A tyrosine in a surface loop is the landmark of this site, and the starting minibinder, 76 residues long, gathers much of one helix around it. The target is an Activator of Hsp90 ATPase homologue 1/2-like C-terminal domain-containing protein from Bacteroidota. All structures and binding changes here are computed, not measured.

Target sequence: METPLNIENEILISAPVAAVWDILTNPEKTVLYMYGCVVVSEWKPGDSILWIGSQDDVTYVKGEIVEIDPGHKLVYTVIDPQGKYPDIPENYLTVTYTLAQDGDKTMLKVTQGDYAKVAEGEKRYKESESQGGWQSVLDAVKELAEA

Starting binder: SLEEEFEDLYEEVKGLPKEEAKKAIREFIQKQMAKYGPSGDFSFRKYLYEEAKRIAKELDLVENSIELYKLLDGLD

Co-folded model of the target and the binder:
């Protein structure tokens, strides 16, 4: 079995976990750091999650909610619905947010993977890693939470 | 190339009043999205936003990333 390939990024945010959680799950907030995309979901395990361009209504990312513990953890799957890889379970990546109180701050961690199991996964992992993974998004989340 | 178009944009806007520079950047991004947006390419969208952010910050047109995203999305 191959070693897992996950993008992993983290950031310490001077804000309560509830505020960070709202930023991660509120479409009025996600548009401010997720490249103009709003998140759409009913927020229950098994429900869909969509990332939709607010101005063009194009779905750029789709998946399912796997696990949700408000203020603490969100796990969802993702695939590019216009992408070149077949829409089958084996080609979905998993995104995990974890939030932990660190004093009066929030430690936010994000992972995306396992690239070892998806089509062209090693190539896609290296491309994402070379561009910083989730770091630019996390920086913007921090800016928003601390504003 | 798109890189060259961003260099042309930078040269165009660096001599403009701030509000006109902001408008030009937004209009450029909207044109690129109209030209290529139907492809559904999220990486392309990320590239456009990150380059617009670089130019706007370099020219001191916005104070932060949030102000930029509001500008690009018509939320200002």
């Amino acid at each position: 079995m191959e070693t897992p390939l996950n993008i992993e990024n983290e950031i310490l945010i001077s804000a309560p976990v509830a505020a960070v959680w709202d930023i991660l799950t509120n479409p009025e907030k996600t548009v401010l750091y997720m490249y103009g995309c709003v998140v759409v979901s009913e927020w229950k395990p098994g429900d869909s999650i969509l990332w939709i361009g607010s101005q063009d209504d194009v779905t750029y990312v789709k998946g399912e909610i796997v696990e949700i513990d408000p203020g603490h953890k969100l796990v969802y799957t993702v695939i590019d619905p216009q992408g070149k890889y077949p829409d089958i379970p084996e080609n979905y990546l998993t995104v995990t947010y974890t939030l932990a109180q660190d004093g009066d701050k929030t430690m936010l961690k994000v992972t995306q993977g396992d690239y070892a199991k998806v089509a062209e996964g090693e190539k896609r992992y290296k491309e994402s890693e070379s561009q910083g993974g989730w770091q630019s998004v996390l920086d913007a989340v921090k800016e928003l939470a601390e504003a | 190339s798109l890189e060259e178009e961003f260099e042309d944009l930078y040269e165009e806007v660096k001599g403009l009043p701030k509000e006109e520079a902001k408008k030009a950047i937004r209009e450029f991004i909207q044109k690129q999205m109209a030209k290529y947006g139907p492809s559904g390419d999220f990486s392309f969208r990320k590239y456009l936003y990150e380059e617009a952010k670089r130019i706007a910050k370099e020219l001191d047109l916005v104070e932060n990333s949030i102000e930029l995203y509001k500008l690009l999305d018509g939320l200002d």

The binder's third helix meets that tyrosine, Tyr35, with Phe42, Arg45, Lys46, Tyr49 and Glu50. Its fourth helix lies against target Leu32, Tyr33 and Leu144. Each variant is made from, and compared with, the incumbent, the best design so far.

The D41G/I66V variant's predicted binding far outperforms the start. Binder loop residue 41, formerly grazing target Tyr60, now also approaches Asp80 and Gln82, so removing its carboxylate plausibly relieves repulsion from Asp80. Binder Val66 keeps target Leu144 but releases Leu32. Binder Pro38 gains target Val58, while Leu72 and Asp73 lose hydrogen bonds to target Gln55. The edits' shares are unresolved, and both are carried forward.

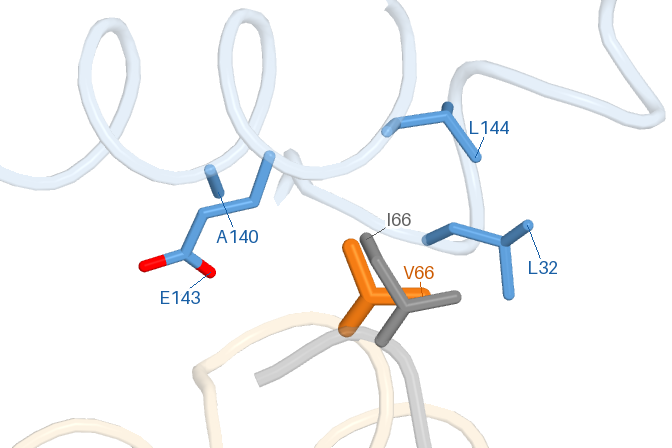
I66V near target Leu32, Ala140, Glu143 and Leu144, with the old side chain gray, the new one orange and target residues blue. In every panel, a dashed line is a polar contact in that particular model; the discussion ignores those that don't recur across predictions.

When P38L/K46L/K70Y is applied, binding is expected to weaken sharply. The new leucines still meet target Val58 and Tyr35, respectively, but binder Tyr70 loses the lysine's packing against target Leu32. Binder Arg45 also leaves target Cys37, and binder Tyr69 leaves target Tyr35, suggesting a disturbance across both helices.

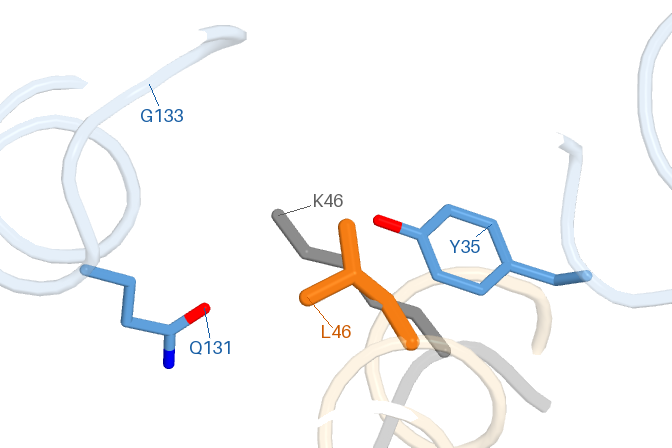
K46L with target Tyr35, Gln131 and Gly133.

Swapping in F42Y/Y49F is predicted to leave a far weaker binder. In the incumbent, Phe42 nestles against target Tyr35, Tyr60 and Val61, and Tyr49 rests on target Tyr35 and Gly36. The variant cannot be placed reliably, so there are no new contacts to interpret. Burying a hydroxyl at position 42 could be costly, but removing one at 49 may also matter.

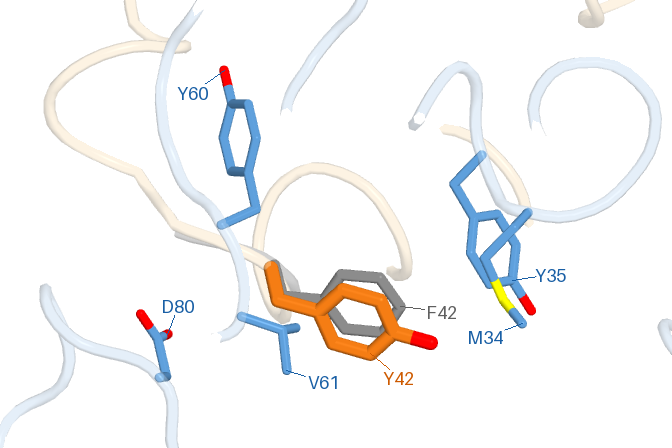
F42Y among target Met34, Tyr35, Tyr60, Val61 and Asp80.

The S65M/L72V variant's modelled binding underperforms the incumbent. On the binder's fourth helix, Met65 reaches beyond serine's target partners, Ala140 and Glu143, to Leu32, Tyr33 and Leu144, while Val72 loses a faint touch on target Gln55. Binder Val66 and Tyr69 shift off target Leu144 and Tyr33, respectively, so methionine may win its contacts by displacing its neighbours.

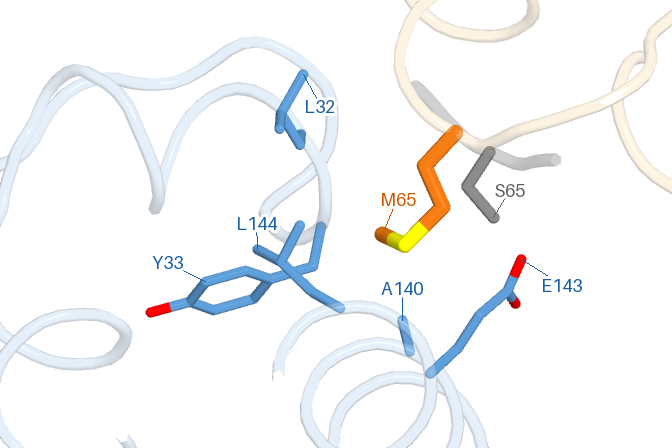
S65M, with the old binder laid onto the new pose, near target Leu32, Tyr33, Ala140, Glu143 and Leu144.

With L61I/D73E applied, binding is expected to strengthen. Binder Asp73 offered only a backbone hydrogen bond to target Gln55, whereas Glu73 bonds to target Ser54 and Gln55 and lies against Val31 and Gly36. Binder Leu72 regains its backbone bond to target Gln55. Loop position 61 makes no lasting contact either way, so glutamate's extra reach is the likelier, though unisolated, cause. Both edits are kept.

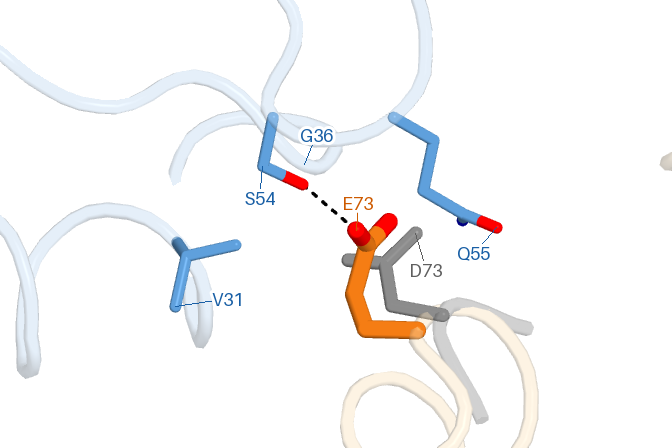
D73E beside target Val31, Gly36, Ser54 and Gln55.

Swapping in M33V/P38A/L68F is predicted to give a stronger binder. On the binder's second helix, Val33 settles against target Asp56, which methionine only brushed, and Ala38 retains proline's contact with target Val58. Position 68 stays off the interface, and some contacts with target Gly36 and Tyr33 disappear. The contacts explain little here, although alanine may suit the helix better. All three edits enter the incumbent.

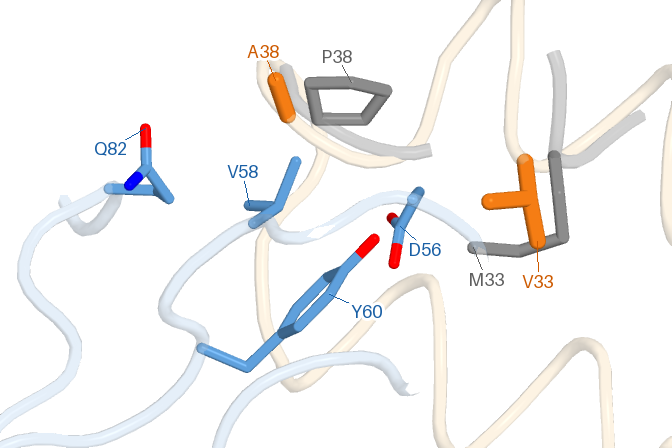
P38A and M33V with target Asp56, Val58, Tyr60 and Gln82.

The A38L/E50D/L75F variant's computed binding falls below the incumbent's. Binder Leu38 still meets target Val58, and loop residue Phe75 firms up contact with target Leu32, which binder Lys70 loses. The shorter Asp50 keeps its hydrogen bond to target Ser136 but drops the one to Tyr35. That loss may contribute, although binder Lys46 now bonds to the tyrosine.

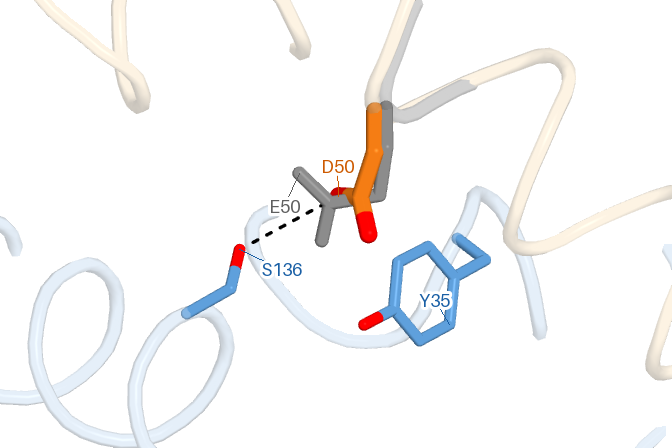
E50D next to target Tyr35 and Ser136.

When A38P/G41D restores two starting residues, binding is expected to weaken. Binder Pro38 only skims target Val58, where alanine packed, and Asp41 puts a negative charge close to target Asp80. This supports the repulsion inferred earlier, although the proline may share the cost.

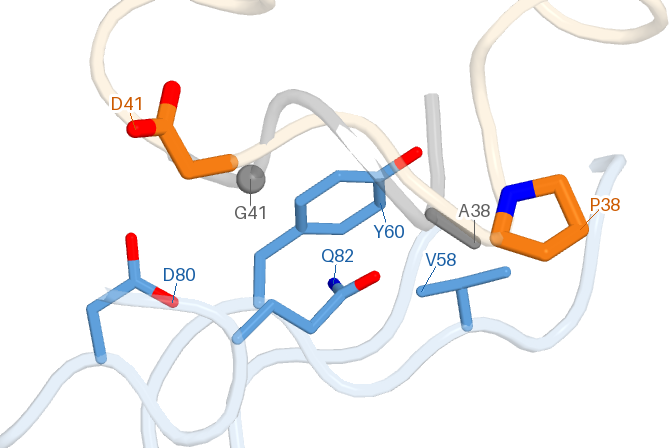
G41D and A38P near target Val58, Tyr60, Asp80 and Gln82.

Introducing A38L/Y49R is predicted to leave a much weaker binder. Binder Ala38 lay against target Val58, and Tyr49 against target Tyr35, but no dependable arrangement emerges for the variant. A flexible, charged arginine may be a poor substitute for a ring beside Tyr35, though the leucine's part is unknown.

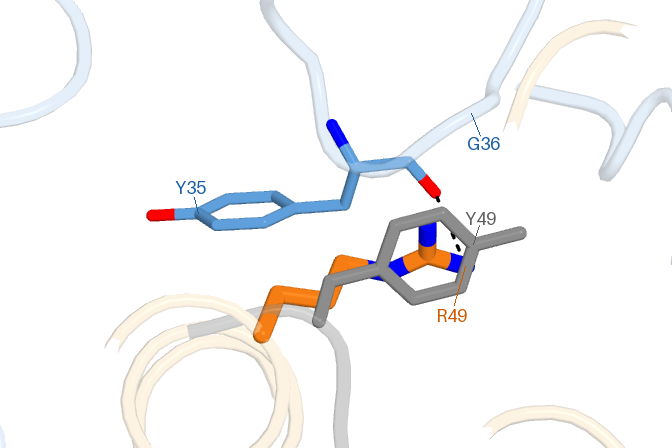
Y49R with target Tyr35 and Gly36.

The A38R/R45Y variant's predicted binding falls far short of the incumbent's. Binder Arg45 forms a salt bridge with target Asp56 and hydrogen bonds to target Tyr60 and the Tyr35 and Gly36 backbone. Tyrosine preserves its packing but none of these polar links, while binder Arg38 stays on target Val58. The cost could lie in those links, the rigid ring or the large charged residue at 38.

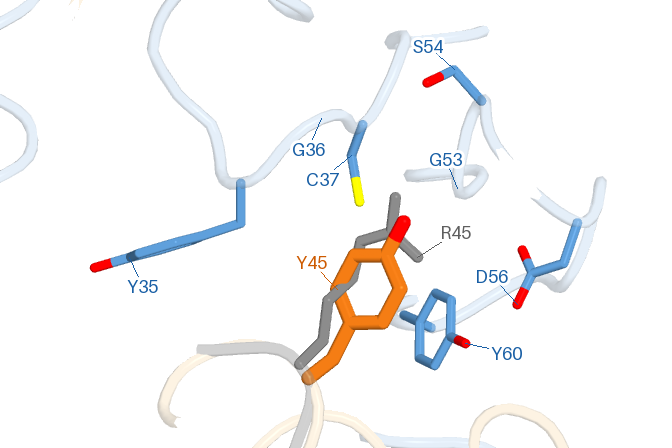
R45Y among target Tyr35, Gly36, Cys37, Asp56 and Tyr60.

When R45I/K46V is applied, binding is expected to persist about unchanged. Binder Ile45 also gives up arginine's polar links, yet stays against target Tyr35 and Tyr60. Val46 takes over lysine's contact with target Tyr35, and binder Tyr49 regains target Gly36. The salt bridge thus appears dispensable here, perhaps because nonpolar packing compensates. The incumbent stays.

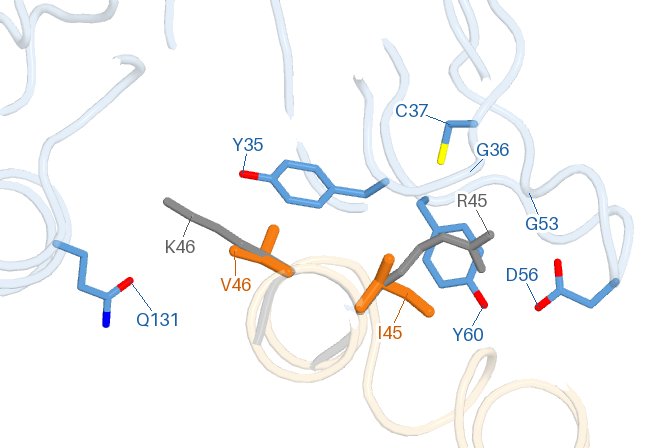
R45I and K46V with target Tyr35, Cys37, Asp56, Tyr60 and Gln131.

Swapping in V33L/A38G/F42E is predicted to yield a far weaker binder. Binder Glu42 keeps the backbone bond to target Asp80, but abandons target Tyr35, Tyr60 and Val61 and brings a like charge up to Asp80. Binder Leu33 and Gly38 merely brush target Asp56 and Val58, respectively. Lost packing and repulsion probably act together.

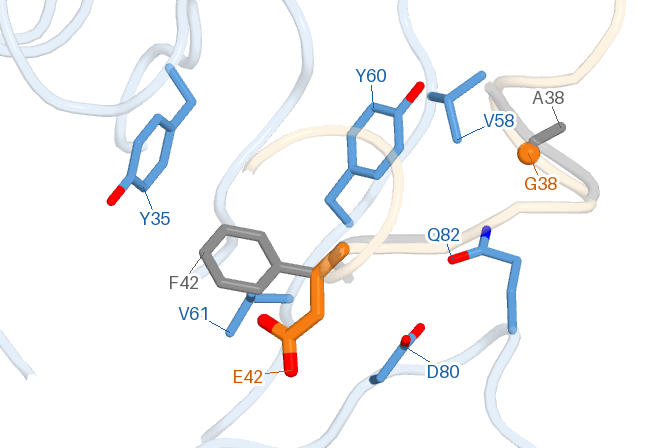
F42E and A38G near target Tyr35, Val58, Tyr60, Val61 and Asp80.

The A38L/S65E/E73Y variant's modelled binding trails the incumbent's by a wide margin. Binder Leu38 keeps target Val58, but Glu65 sets a carboxylate near target Asp139, a likely penalty that serine avoided. Binder Tyr73 exchanges the hydrogen bond to target Ser54 for one to the Gly36 backbone and packs more broadly. Binder Lys70 and Leu72 meanwhile let go of target Leu32 and Gln55.

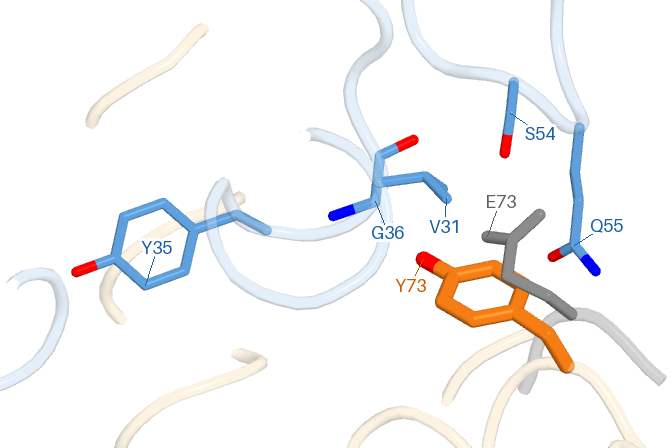
E73Y beside target Val31, Tyr35, Gly36, Ser54 and Gln55.

With Y49I/Y69H applied, binding is expected to weaken. Binder Ile49 still meets target Tyr35. His69 keeps target Leu32 and Tyr33 and adds a bond to the Leu32 backbone, but loses tyrosine's contact with Tyr35, and binder Ser65 leaves target Ala140. The smaller side chains may cover this largely nonpolar patch less fully.

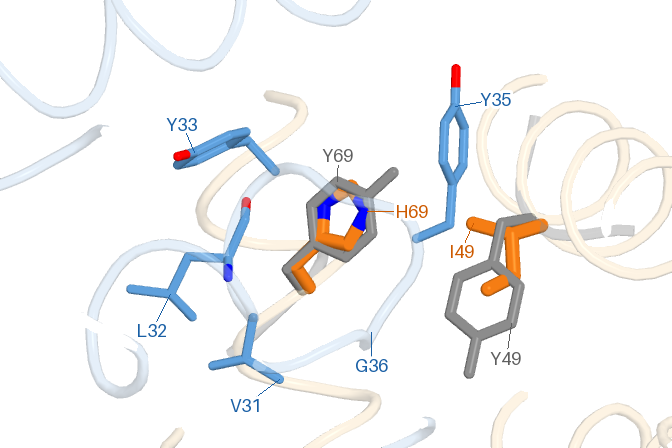
Y69H and Y49I with target Val31, Leu32, Tyr33, Tyr35 and Gly36.

Introducing G41Q/R45D is predicted to give a much weaker binder. No trustworthy complex results, so only the old contacts offer clues. Aspartate would put negative charge where binder Arg45 paired with target Asp56, and glutamine would add bulk where Gly41 skirted target Tyr60, Asp80 and Gln82.

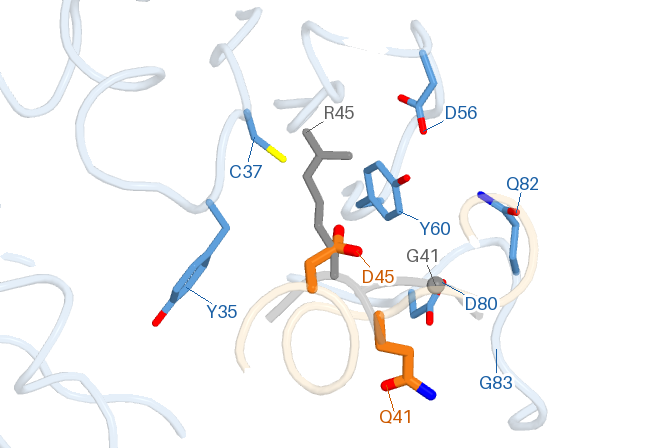
R45D and G41Q near target Tyr35, Asp56, Tyr60, Asp80 and Gln82.

The F42D/E50Q variant's computed binding is far below the incumbent's. Its position on the target is likewise uncertain. Aspartate removes the binder's ring from target Tyr35, Tyr60 and Val61 and could repel Asp80, echoing the glutamate variant. Glutamine might preserve binder Glu50's hydrogen bonds to target Tyr35 and Ser136, but its effect cannot be separated.

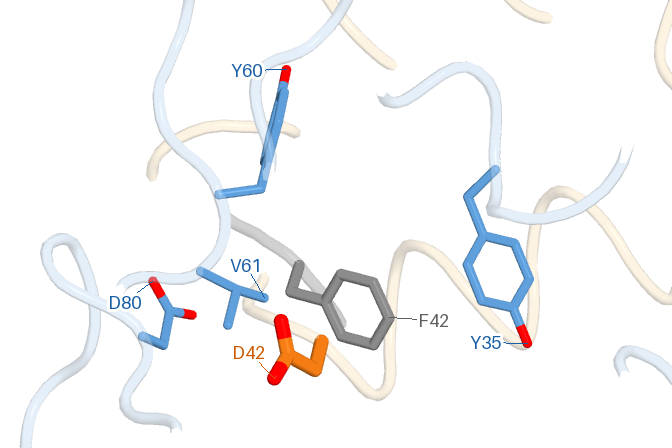
F42D among target Tyr35, Tyr60, Val61 and Asp80.

When Q30R/Y49W/K53Y is applied, binding is expected to hold about level. Binder Trp49 keeps target Tyr35 and extends to Gly36, and binder Tyr69 gains a bond to the target's Tyr33 backbone. Tyr53 loses lysine's hydrogen bond to target Ser136, and Arg30 loses glutamine's slight contact with target Gln55. Gains and losses may cancel, and the edits are not kept.

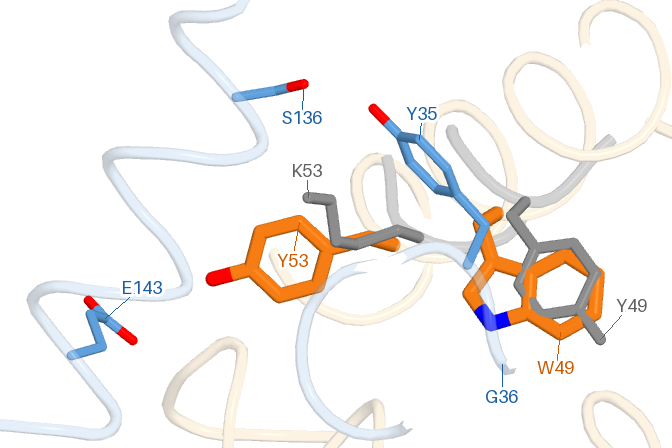
Y49W and K53Y with target Tyr35, Gly36, Ser136 and Glu143.

Swapping in R45H/E73Q/L75F is predicted to leave a weaker binder. Binder His45 retains hydrogen bonds to target Tyr35 and Tyr60 but loses Gly36, Cys37 and Asp56. Gln73 preserves contact with target Val31 and Ser54, while Phe75 loses leucine's faint touch on target Leu32. Since the isoleucine variant shed the same arginine contacts without net cost, these losses are an incomplete explanation.

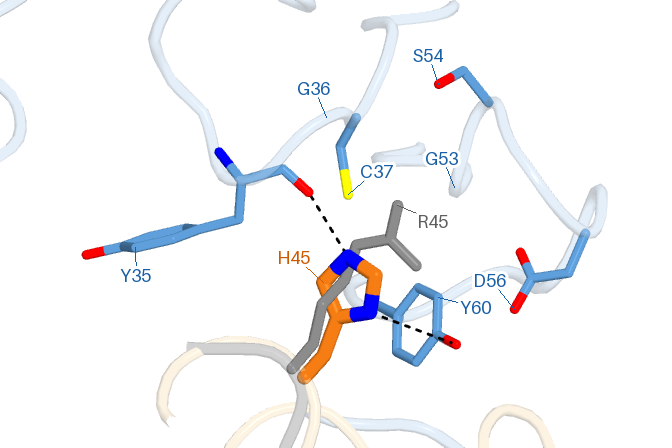
R45H beside target Tyr35, Gly36, Cys37, Asp56 and Tyr60.

The F42L/V66A/E73R variant's predicted binding greatly underperforms the incumbent. Binder Leu42 keeps target Val61 but misses Tyr35 and Tyr60, Ala66 no longer reaches target Leu144, and Arg73 drops the bond to target Ser54. Binder Glu50, Lys70 and Leu72 lose interactions too. Smaller nonpolar side chains may underfill the site, though no edit is tested alone.

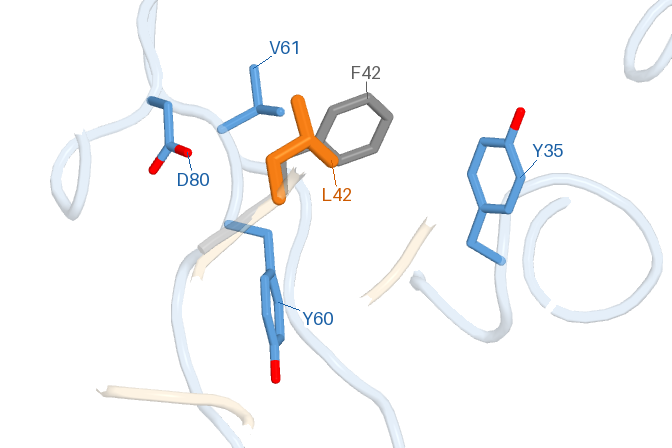
F42L with target Tyr35, Tyr60, Val61 and Asp80.

The best design overall is M33V/P38A/D41G/L61I/I66V/L68F/D73E, which has a confidently modelled interface and is predicted to bind far better than the start.

Final binder: SLEEEFEDLYEEVKGLPKEEAKKAIREFIQKQVAKYGASGGFSFRKYLYEEAKRIAKELDIVENSVEFYKLLEGLD

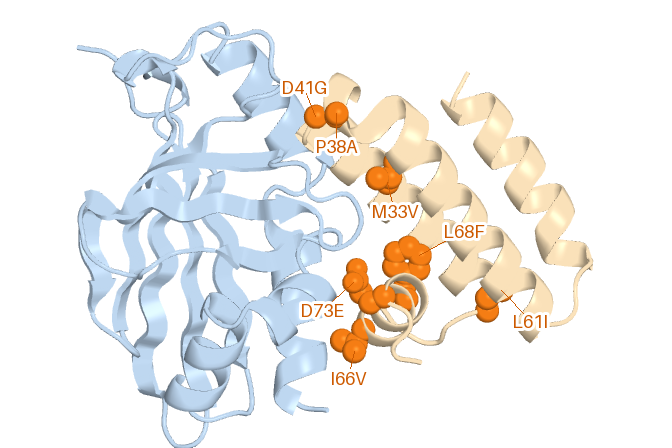
The whole final complex, with the target pale blue, the binder pale orange and side chains that differ from the start as orange spheres.

The predictions favor a binder that surrounds target Tyr35, although grouped edits make each positional preference an inference. Binder Phe42 spans target Tyr35, Tyr60 and Val61, and every variant replacing it fares far worse. Binder position 45 suits arginine, or isoleucine alongside Val46, and position 49 suits tyrosine or possibly tryptophan. Binder Glu50 has the length to bond with both target Tyr35 and Ser136.

Along the binder's fourth helix, the favored residues are a small, neutral Ser65, Val66 against target Leu144, Tyr69 across target Leu32, Tyr33 and Tyr35, and Glu73 reaching target Val31 and Ser54. Small residues, Ala38 and Gly41, suit the edge near target Val58 and Asp80. The predictions argue against acidic side chains at binder positions 41, 42, 45 and 65, which face target Asp80, Asp56 or Asp139, and against bulk that gains contacts by dislodging those of its neighbours.